The target is a DUF5666 domain-containing protein from Pseudochrobactrum.

Target sequence: MFSSTGFTQTAESDYQGPVVTSCKTIGTLAAEWDKTSEQWPEITLQAKVKAVHEANPIAVTELCPNQRLQVICLEYDNSALKAGDHVEVSGMLTNSFKGGVVIDPCSTRLQQD

Starting antibody Fv, with VH and VL each numbered sequentially: VH: QVQLVQSGAEVKKPGASVKVSCKASGYIFTRYQINWMRQAPGQGLEWMGWIIASNGKTKYADKFQGRVTFTLDTSISTAYMELSRLRSDDTAVYYCARAHNLEAPVLDYWGQGTLVTVSS VL: DVVMTQSPLSLPVTLGQPASISCRSSQSLLNMLGNSALHWYLQKPGQSPQLLIYKASNRFSGVPDRFSGSGSGTDFTLKISRVEAEDVGVYYCMQSLQYPFTFGQGTKLEIK

The predicted pose of the binder on its target:
Amino acid sequence: MFSSTGFTQTAESDYQGPVVTSCKTIGTLAAEWDKTSEQWPEITLQAKVKAVHEANPIAVTELCPNQRLQVICLEYDNSALKAGDHVEVSGMLTNSFKGGVVIDPCSTRLQQD
Amino acid sequence: QVQLVQSGAEVKKPGASVKVSCKASGYIFTRYQINWMRQAPGQGLEWMGWIIASNGKTKYADKFQGRVTFTLDTSISTAYMELSRLRSDDTAVYYCARAHNLEAPVLDYWGQGTLVTVSS
Amino acid sequence: DVVMTQSPLSLPVTLGQPASISCRSSQSLLNMLGNSALHWYLQKPGQSPQLLIYKASNRFSGVPDRFSGSGSGTDFTLKISRVEAEDVGVYYCMQSLQYPFTFGQGTKLEIK
Repeated sequence: MFSSTGFTQTAESDYQGPVVTSCKTIGTLAAEWDKTSEQWPEITLQAKVKAVHEANPIAVTELCPNQRLQVICLEYDNSALKAGDHVEVSGMLTNSFKGGVVIDPCSTRLQQD
Repeated sequence: QVQLVQSGAEVKKPGASVKVSCKASGYIFTRYQINWMRQAPGQGLEWMGWIIASNGKTKYADKFQGRVTFTLDTSISTAYMELSRLRSDDTAVYYCARAHNLEAPVLDYWGQGTLVTVSS
Repeated sequence: DVVMTQSPLSLPVTLGQPASISCRSSQSLLNMLGNSALHWYLQKPGQSPQLLIYKASNRFSGVPDRFSGSGSGTDFTLKISRVEAEDVGVYYCMQSLQYPFTFGQGTKLEIK
């Protein structure tokens, strides 16, 4: 029997799907999430690619170019992406650092109109 | 609760292979990676590599490249480690552990360990 | 490979007294996000390792607050403010910045 007492503790049977967020609201979401939880929220957003970097062992994709807040997507392969691309992003909002948030693991998919 | 339950102890002869299973429960298996470590009797811990549960991508420590294979059966939330051409110095307890993130991966929950003894 | 060196390797401690364990890496563990890829584990007798501290200073869920981690770059410390009988075991530091991921040799904490 699973507890539903108000922390973001997720078992498979309690899964609610990803939280839809945006470049404007992702920082507020990160700031309000209870860091004592064993799991951070799964999120999805649509965003423009700011920059792509290859770093061993992971690929780094910066998102949301017009925000002061850095939004960092860590994924296994970003070789199909370039700055200016529009992507659907999904992943776990897991870490905050000064001046930014991290989606790790992160998946991007190029948007087609 | 997050659990990783490993298969039982094995005794093997040199030259044989061993396959250790690691069954996960209490979380969404495909969101995480499974790392494999070993610990020889009375010794420290040694990382062997990882497998990504969502896509099966692997990374092996160079020392084990060519002898170790990681596989998955996602329908039963299970990871496998197979080590071939066993030698006596492969005698160790083998552990699986899950990691959530790619940035500085953190091994947050570990299996109970599987003793593999290789003797002539 | 990044070499992780722990000291002391053996640490006898009186119950209720503080303990301190050092871990030094052969290169900086600071990553591009400003985090140290350094983690601490306890292996109690007959058990598998359990996570205590991740990214140098973050206490894992359920770990008592008498455990704390500090340091950056190449020099890291795990502290136990008041040792209890349940703290007996071998403590390992681990780096996950570069492949292969590597562990320190371990520090065996015993009650004297």

None of these binders has been made or assayed, and all structures and binding effects are predictions.

## Variant 1: VH 98

With VH arginine 98 mutated to tyrosine, the complex is predicted to be tighter than with the starting design. Neither side chain, at the base of CDR-H3, keeps a steady contact with the target. The binder shifts its pose, which suggests an indirect effect. This variant becomes the incumbent.

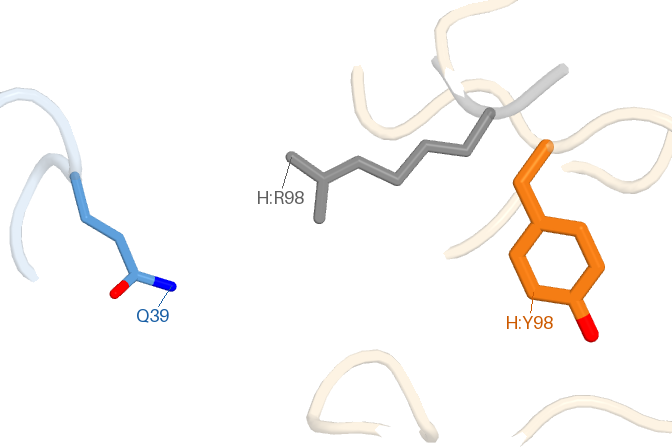
VH arginine 98 to tyrosine near target Gln39, with the old side chain gray, the new one orange and the target blue. The close-ups each come from a single predicted structure, whose polar contacts are dashed; the text goes by what most predictions agree on, which may be fewer bonds.

## Variant 2: VH 102 and VL 33

After VH leucine 102 to phenylalanine and VL leucine 33 to aspartate, modelled binding falls sharply. In the incumbent, VH Leu102 of CDR-H3 lies among target Ile58, Glu75, Tyr76 and Pro105, while VL Leu33 of CDR-L1 meets target Val102. The variant cannot be placed reliably on the target. Crowding at the first site or charge at the nonpolar second could be responsible.

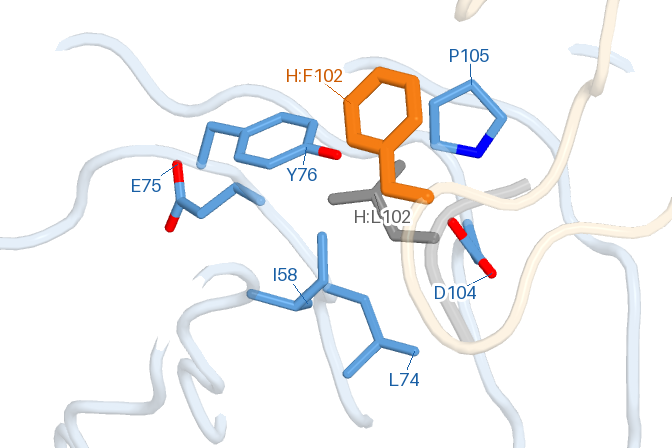
VH leucine 102 to phenylalanine among target Ile58, Leu74, Tyr76 and Pro105.

## Variant 3: VH 31 and 57

Together, VH arginine 31 to valine and VH lysine 57 to histidine are predicted to be highly detrimental. VH Arg31 in CDR-H1 only grazes target Glu42, as VH Lys57 in CDR-H2 does target Tyr76 and Asp77. No dependable pose emerges without them, perhaps because their positive charges attract this acidic surface even without close contact.

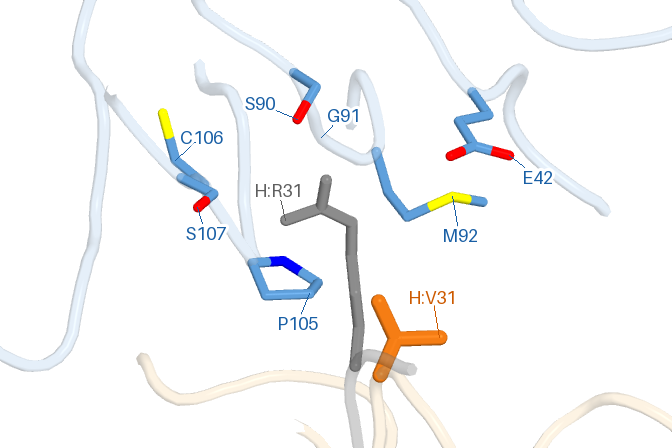
VH arginine 31 to valine, overlaid on the earlier pose, with target Glu42, Ser90, Met92 and Pro105.

## Variant 4: VH 33 and VL 99

If VH glutamine 33 to alanine and VL tyrosine 99 to leucine are introduced, binding is expected to improve greatly. VH 33 in CDR-H1 trades a hydrogen bond to target Tyr76 for packing against it, and VL 99 in CDR-L3 stays on target Pro57.

In the shifted pose, VH Tyr32 and VH Trp50 reach target Pro105 and Pro57 respectively, and VH Asn55 hydrogen-bonds to target Asp77. The negative charges of VH Glu103 and target Asp104 separate, although VL Leu33 leaves target Val102. Smaller side chains may let the binder settle more closely. Both mutations are carried forward.

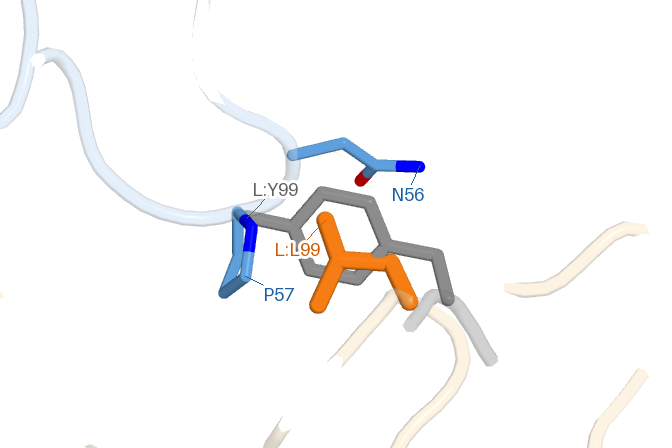
VL tyrosine 99 to leucine beside target Asn56 and Pro57, with the old binder overlaid on the new pose.

## Variant 5: VH 108 and VL 99

The complex bearing VH aspartate 108 to phenylalanine and VL leucine 99 to glutamine is computed to be much looser than the incumbent's. VH 108 in CDR-H3 has no lasting target contact in either form. VL Gln99 still meets target Pro57, though an amide may suit that nonpolar ring less well. The pose moves, parting VH Trp50 from target Pro57 and VH Asn55 from target Asp77.

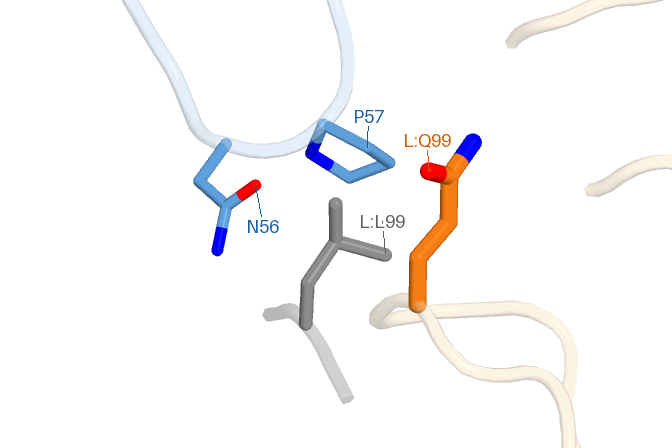
VL leucine 99 to glutamine beside target Asn56 and Pro57.

## Variant 6: VH 102 and 108

After VH leucine 102 to proline and VH aspartate 108 to alanine, predicted binding drops steeply. The pose shifts, and VH Pro102 retains leucine's packing partners but loses the backbone hydrogen bond to target Asp104. Proline lacks an amide hydrogen and constrains the loop, making it a plausible cause, although an indirect effect of VH Ala108 cannot be excluded.

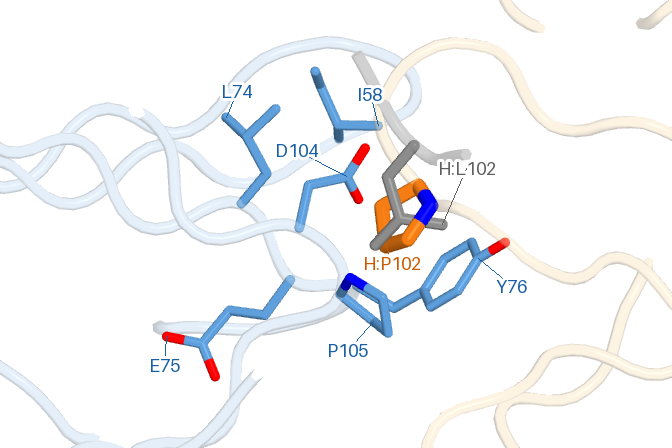
VH leucine 102 to proline among target Ile58, Leu74, Tyr76 and Asp104.

## Variant 7: VH 50 and VL 60

Combining VH tryptophan 50 to valine with VL phenylalanine 60 to histidine is modelled as detrimental. VH Trp50 in CDR-H2 spans target Pro57 and Tyr76, whereas valine, presumably too short, holds neither. The binder shifts, and VH Ala33 also loses target Tyr76. VL 60 in CDR-L2 makes no stable contact before or after.

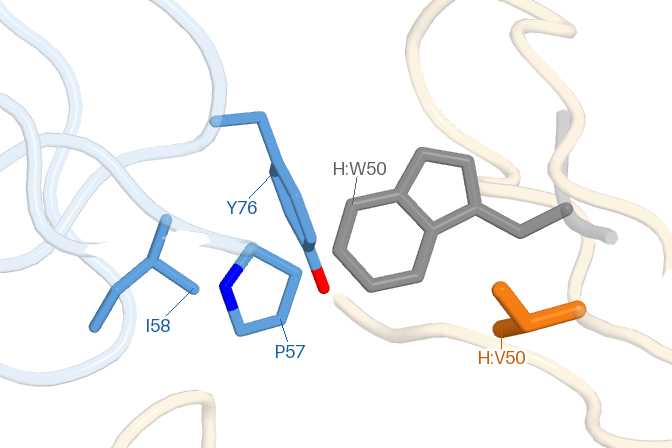
VH tryptophan 50 to valine near target Pro57, Ile58 and Tyr76.

## Variant 8: VH 57 and 100

Introducing VH lysine 57 to tyrosine and VH histidine 100 to leucine is expected to weaken binding. VH Tyr57 still rests against target Asp77 but cannot form lysine's salt bridge. VH 100 in CDR-H3 only brushes target Pro105 either way, so the lost charge pair is the more apparent explanation.

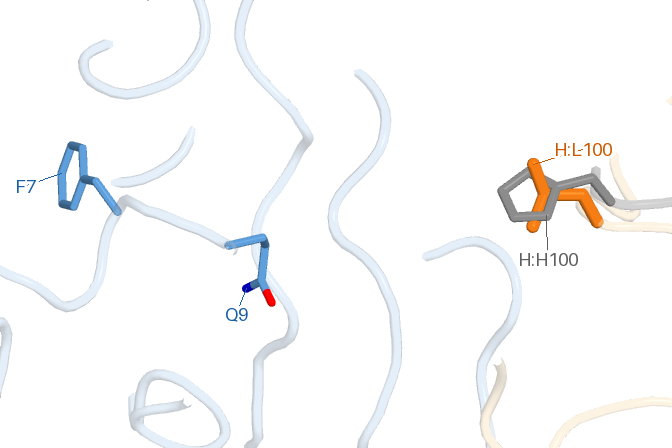
VH histidine 100 to leucine with target Phe7 and Gln9.

## Variant 9: VH 27 and 108

With VH tyrosine 27 to phenylalanine and VH aspartate 108 to tyrosine, the predicted complex is far looser. Neither position holds the target before or after, yet the pose changes, and VH Arg31, Ala33 and Asn55 lose target Pro105, Tyr76 and Asp77 respectively. The mutations may alter how CDR-H1 or CDR-H3 is supported.

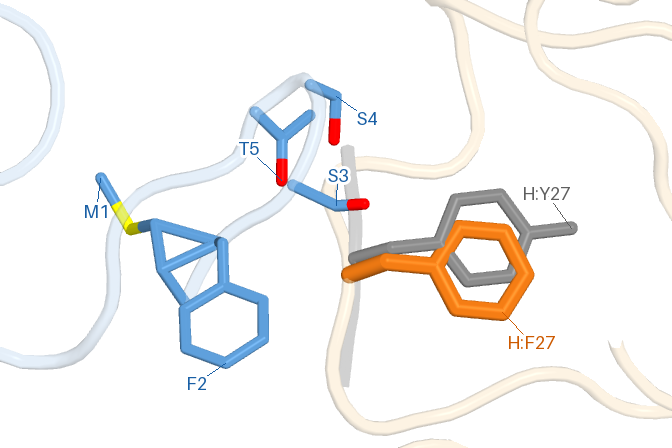
VH tyrosine 27 to phenylalanine with target Met1 through Thr5, the old binder overlaid on the new pose.

## Variant 10: VH 50 and VL 33

Following VH tryptophan 50 to lysine and VL leucine 33 to tryptophan, computed binding declines markedly. VL Trp33 keeps target Phe97 and adds Leu74. VH Lys50, however, scarcely reaches target Pro57 and Tyr76, and VH Pro105 loses target Ile58. As in variant 7, removing the broad ring at VH 50 probably costs important packing.

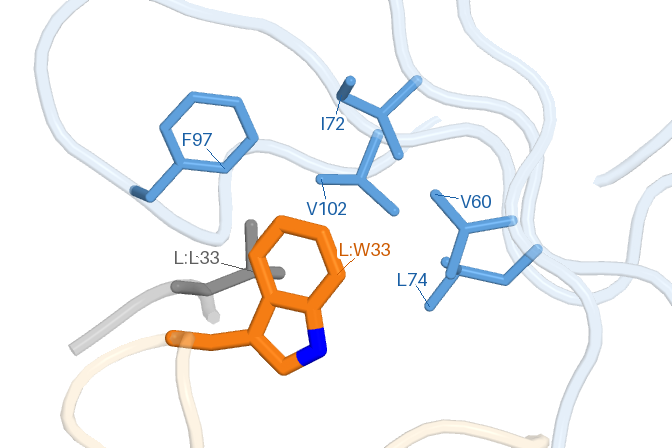
VL leucine 33 to tryptophan near target Leu74, Phe97 and Val102.

## Variant 11: VL 60 and 96

The pairing of VL phenylalanine 60 to tyrosine and VL serine 96 to glutamate is predicted to be about neutral. VL 60 still lacks a steady contact, and VL 96 in CDR-L3 still just skims target Pro57. A shift in pose brings VH Glu103 near target Asp104, so that like-charge approach need not be decisive. The incumbent stays.

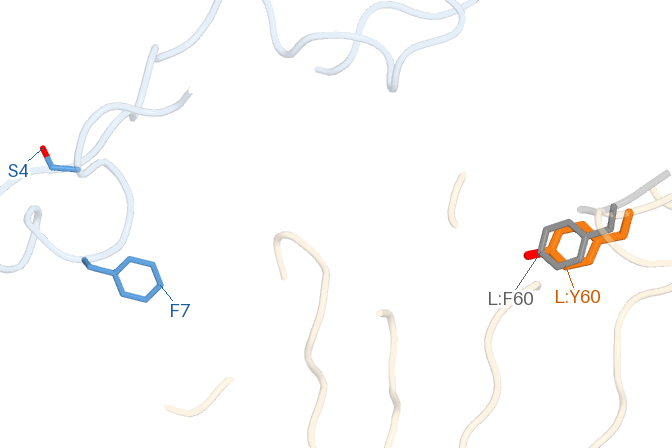
VL phenylalanine 60 to tyrosine with target Ser4 and Phe7.

## Variant 12: VH 101 and VL 33

If VH asparagine 101 to arginine and VL leucine 33 to phenylalanine are introduced, binding is expected to improve. VH Arg101 in CDR-H3 keeps the contact with target Asp104, adds a hydrogen bond to its backbone and reaches target Thr94. VL Phe33 covers target Leu74 as well as Phe97. Either complementary charge or broader hydrophobic packing could account for the gain, and both mutations enter the incumbent.

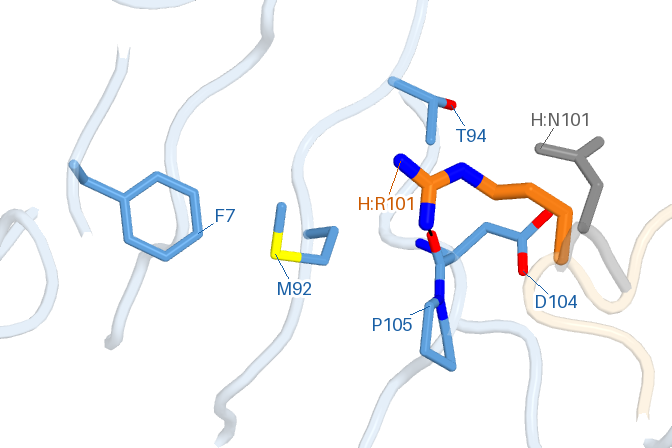
VH asparagine 101 to arginine near target Met92, Thr94 and Asp104.

## Variant 13: VH 55 and 102

The complex carrying VH asparagine 55 to lysine and VH leucine 102 to serine is modelled as much looser. VH Lys55 in CDR-H2 gains salt bridges to target Glu75 and Asp77. VH Ser102 adds a hydrogen bond to target Asp104 but gives up target Ile58 and Pro105. The new polar contacts apparently cannot replace leucine's nonpolar bulk, although neither mutation is tried alone.

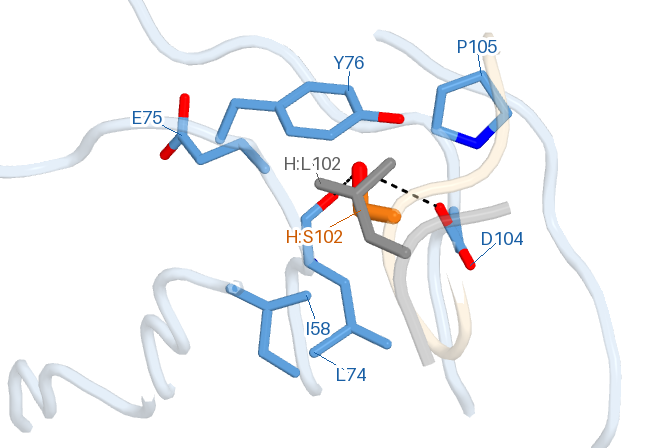
VH leucine 102 to serine among target Ile58, Leu74, Asp104 and Pro105.

## Variant 14: VH 98 and 108

After VH tyrosine 98 to arginine and VH aspartate 108 to alanine, predicted binding rises. Neither site engages the target, but VH Arg31 gains hydrogen bonds to target Ser90 and Ser107. Arginine and aspartate at these positions commonly pair at the base of CDR-H3. Both this variant and variant 1 lack that pair, so the two positions may act jointly on loop shape. Both mutations are retained.

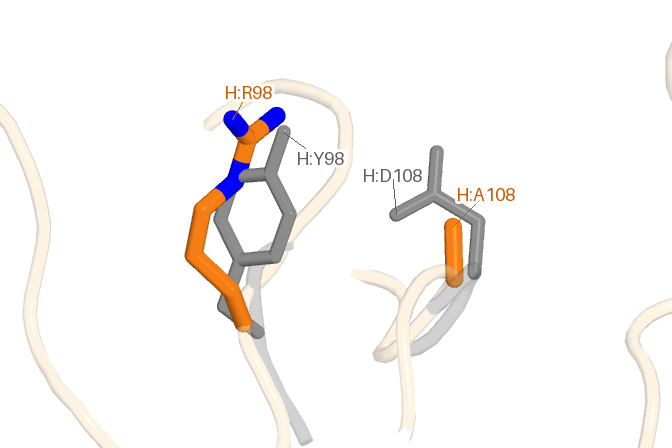
VH tyrosine 98 to arginine and VH aspartate 108 to alanine, with no target residue close enough to draw.

## Variant 15: VH 101 and 102

Taken together, VH arginine 101 to glutamine and VH leucine 102 to isoleucine are computed to be roughly neutral. VH Ile102 preserves leucine's packing and backbone hydrogen bond, as befits a similar aliphatic residue. VH Gln101 touches target Asp104 more lightly than arginine does, while VH Trp50 gains target Ile58. The incumbent is unchanged.

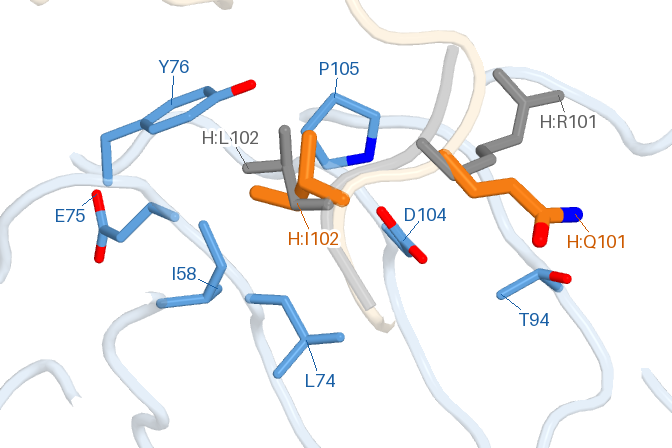
VH arginine 101 to glutamine and VH leucine 102 to isoleucine among target Ile58, Tyr76, Thr94 and Asp104.

## Variant 16: VH 28 and 33

Introducing VH isoleucine 28 to valine and VH alanine 33 to valine is expected to weaken binding greatly. VH 28 loses a marginal contact with target Glu42, and VH Val33 remains against target Tyr76. Between them, VH Arg31 loses its hydrogen bonds to target Ser90 and Ser107, suggesting that one or both mutations disturb CDR-H1.

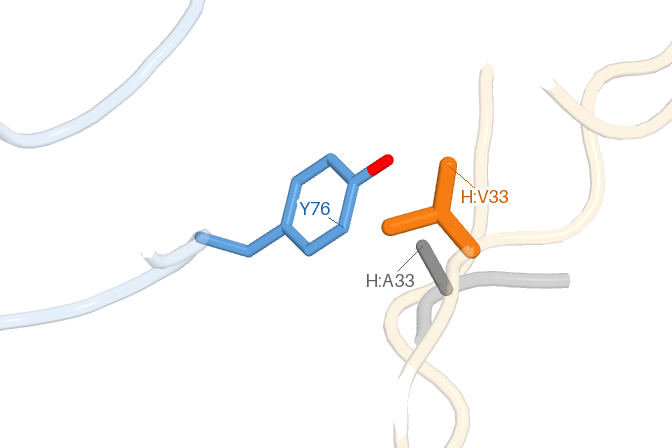
VH alanine 33 to valine beside target Tyr76.

## The resulting design and the target's preferences

Variant 14 is the best overall, with predicted binding far stronger than the starting design's. It differs from the start by VH Ala33, Arg101 and Ala108 and by VL Phe33 and Leu99.

Its sequence: VH: QVQLVQSGAEVKKPGASVKVSCKASGYIFTRYAINWMRQAPGQGLEWMGWIIASNGKTKYADKFQGRVTFTLDTSISTAYMELSRLRSDDTAVYYCARAHRLEAPVLAYWGQGTLVTVSS VL: DVVMTQSPLSLPVTLGQPASISCRSSQSLLNMFGNSALHWYLQKPGQSPQLLIYKASNRFSGVPDRFSGSGSGTDFTLKISRVEAEDVGVYYCMQSLQLPFTFGQGTKLEIK

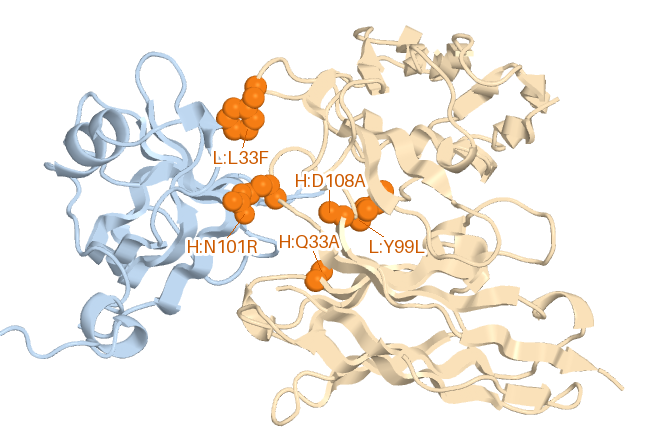
The final complex, with the target pale blue, the binder pale orange and side chains that differ from the start as orange spheres.

The predictions favor leucine or isoleucine at VH 102, packed among target Ile58, Leu74, Glu75, Tyr76 and Pro105 with a backbone hydrogen bond to target Asp104. Around it, they favor tryptophan at VH 50, alanine at VH 33 and leucine at VL 99 to cover target Pro57 and Tyr76, and phenylalanine at VL 33 against target Leu74, Phe97 and Val102. Positive side chains suit the acidic residues: VH Arg31 faces target Glu42, VH Lys57 faces target Asp77, and the seemingly more replaceable VH Arg101 faces target Asp104.

Because nearly all mutations come in pairs, these individual preferences remain inferences. With that caveat, the predictions argue against phenylalanine, proline or serine at VH 102, loss of the ring at VH 50, loss of charge at VH 31 or 57, and polar replacements at VL 33 or 99. They also suggest choosing VH 98 and 108 together, since neither holds the target directly, yet their combination changes modelled binding.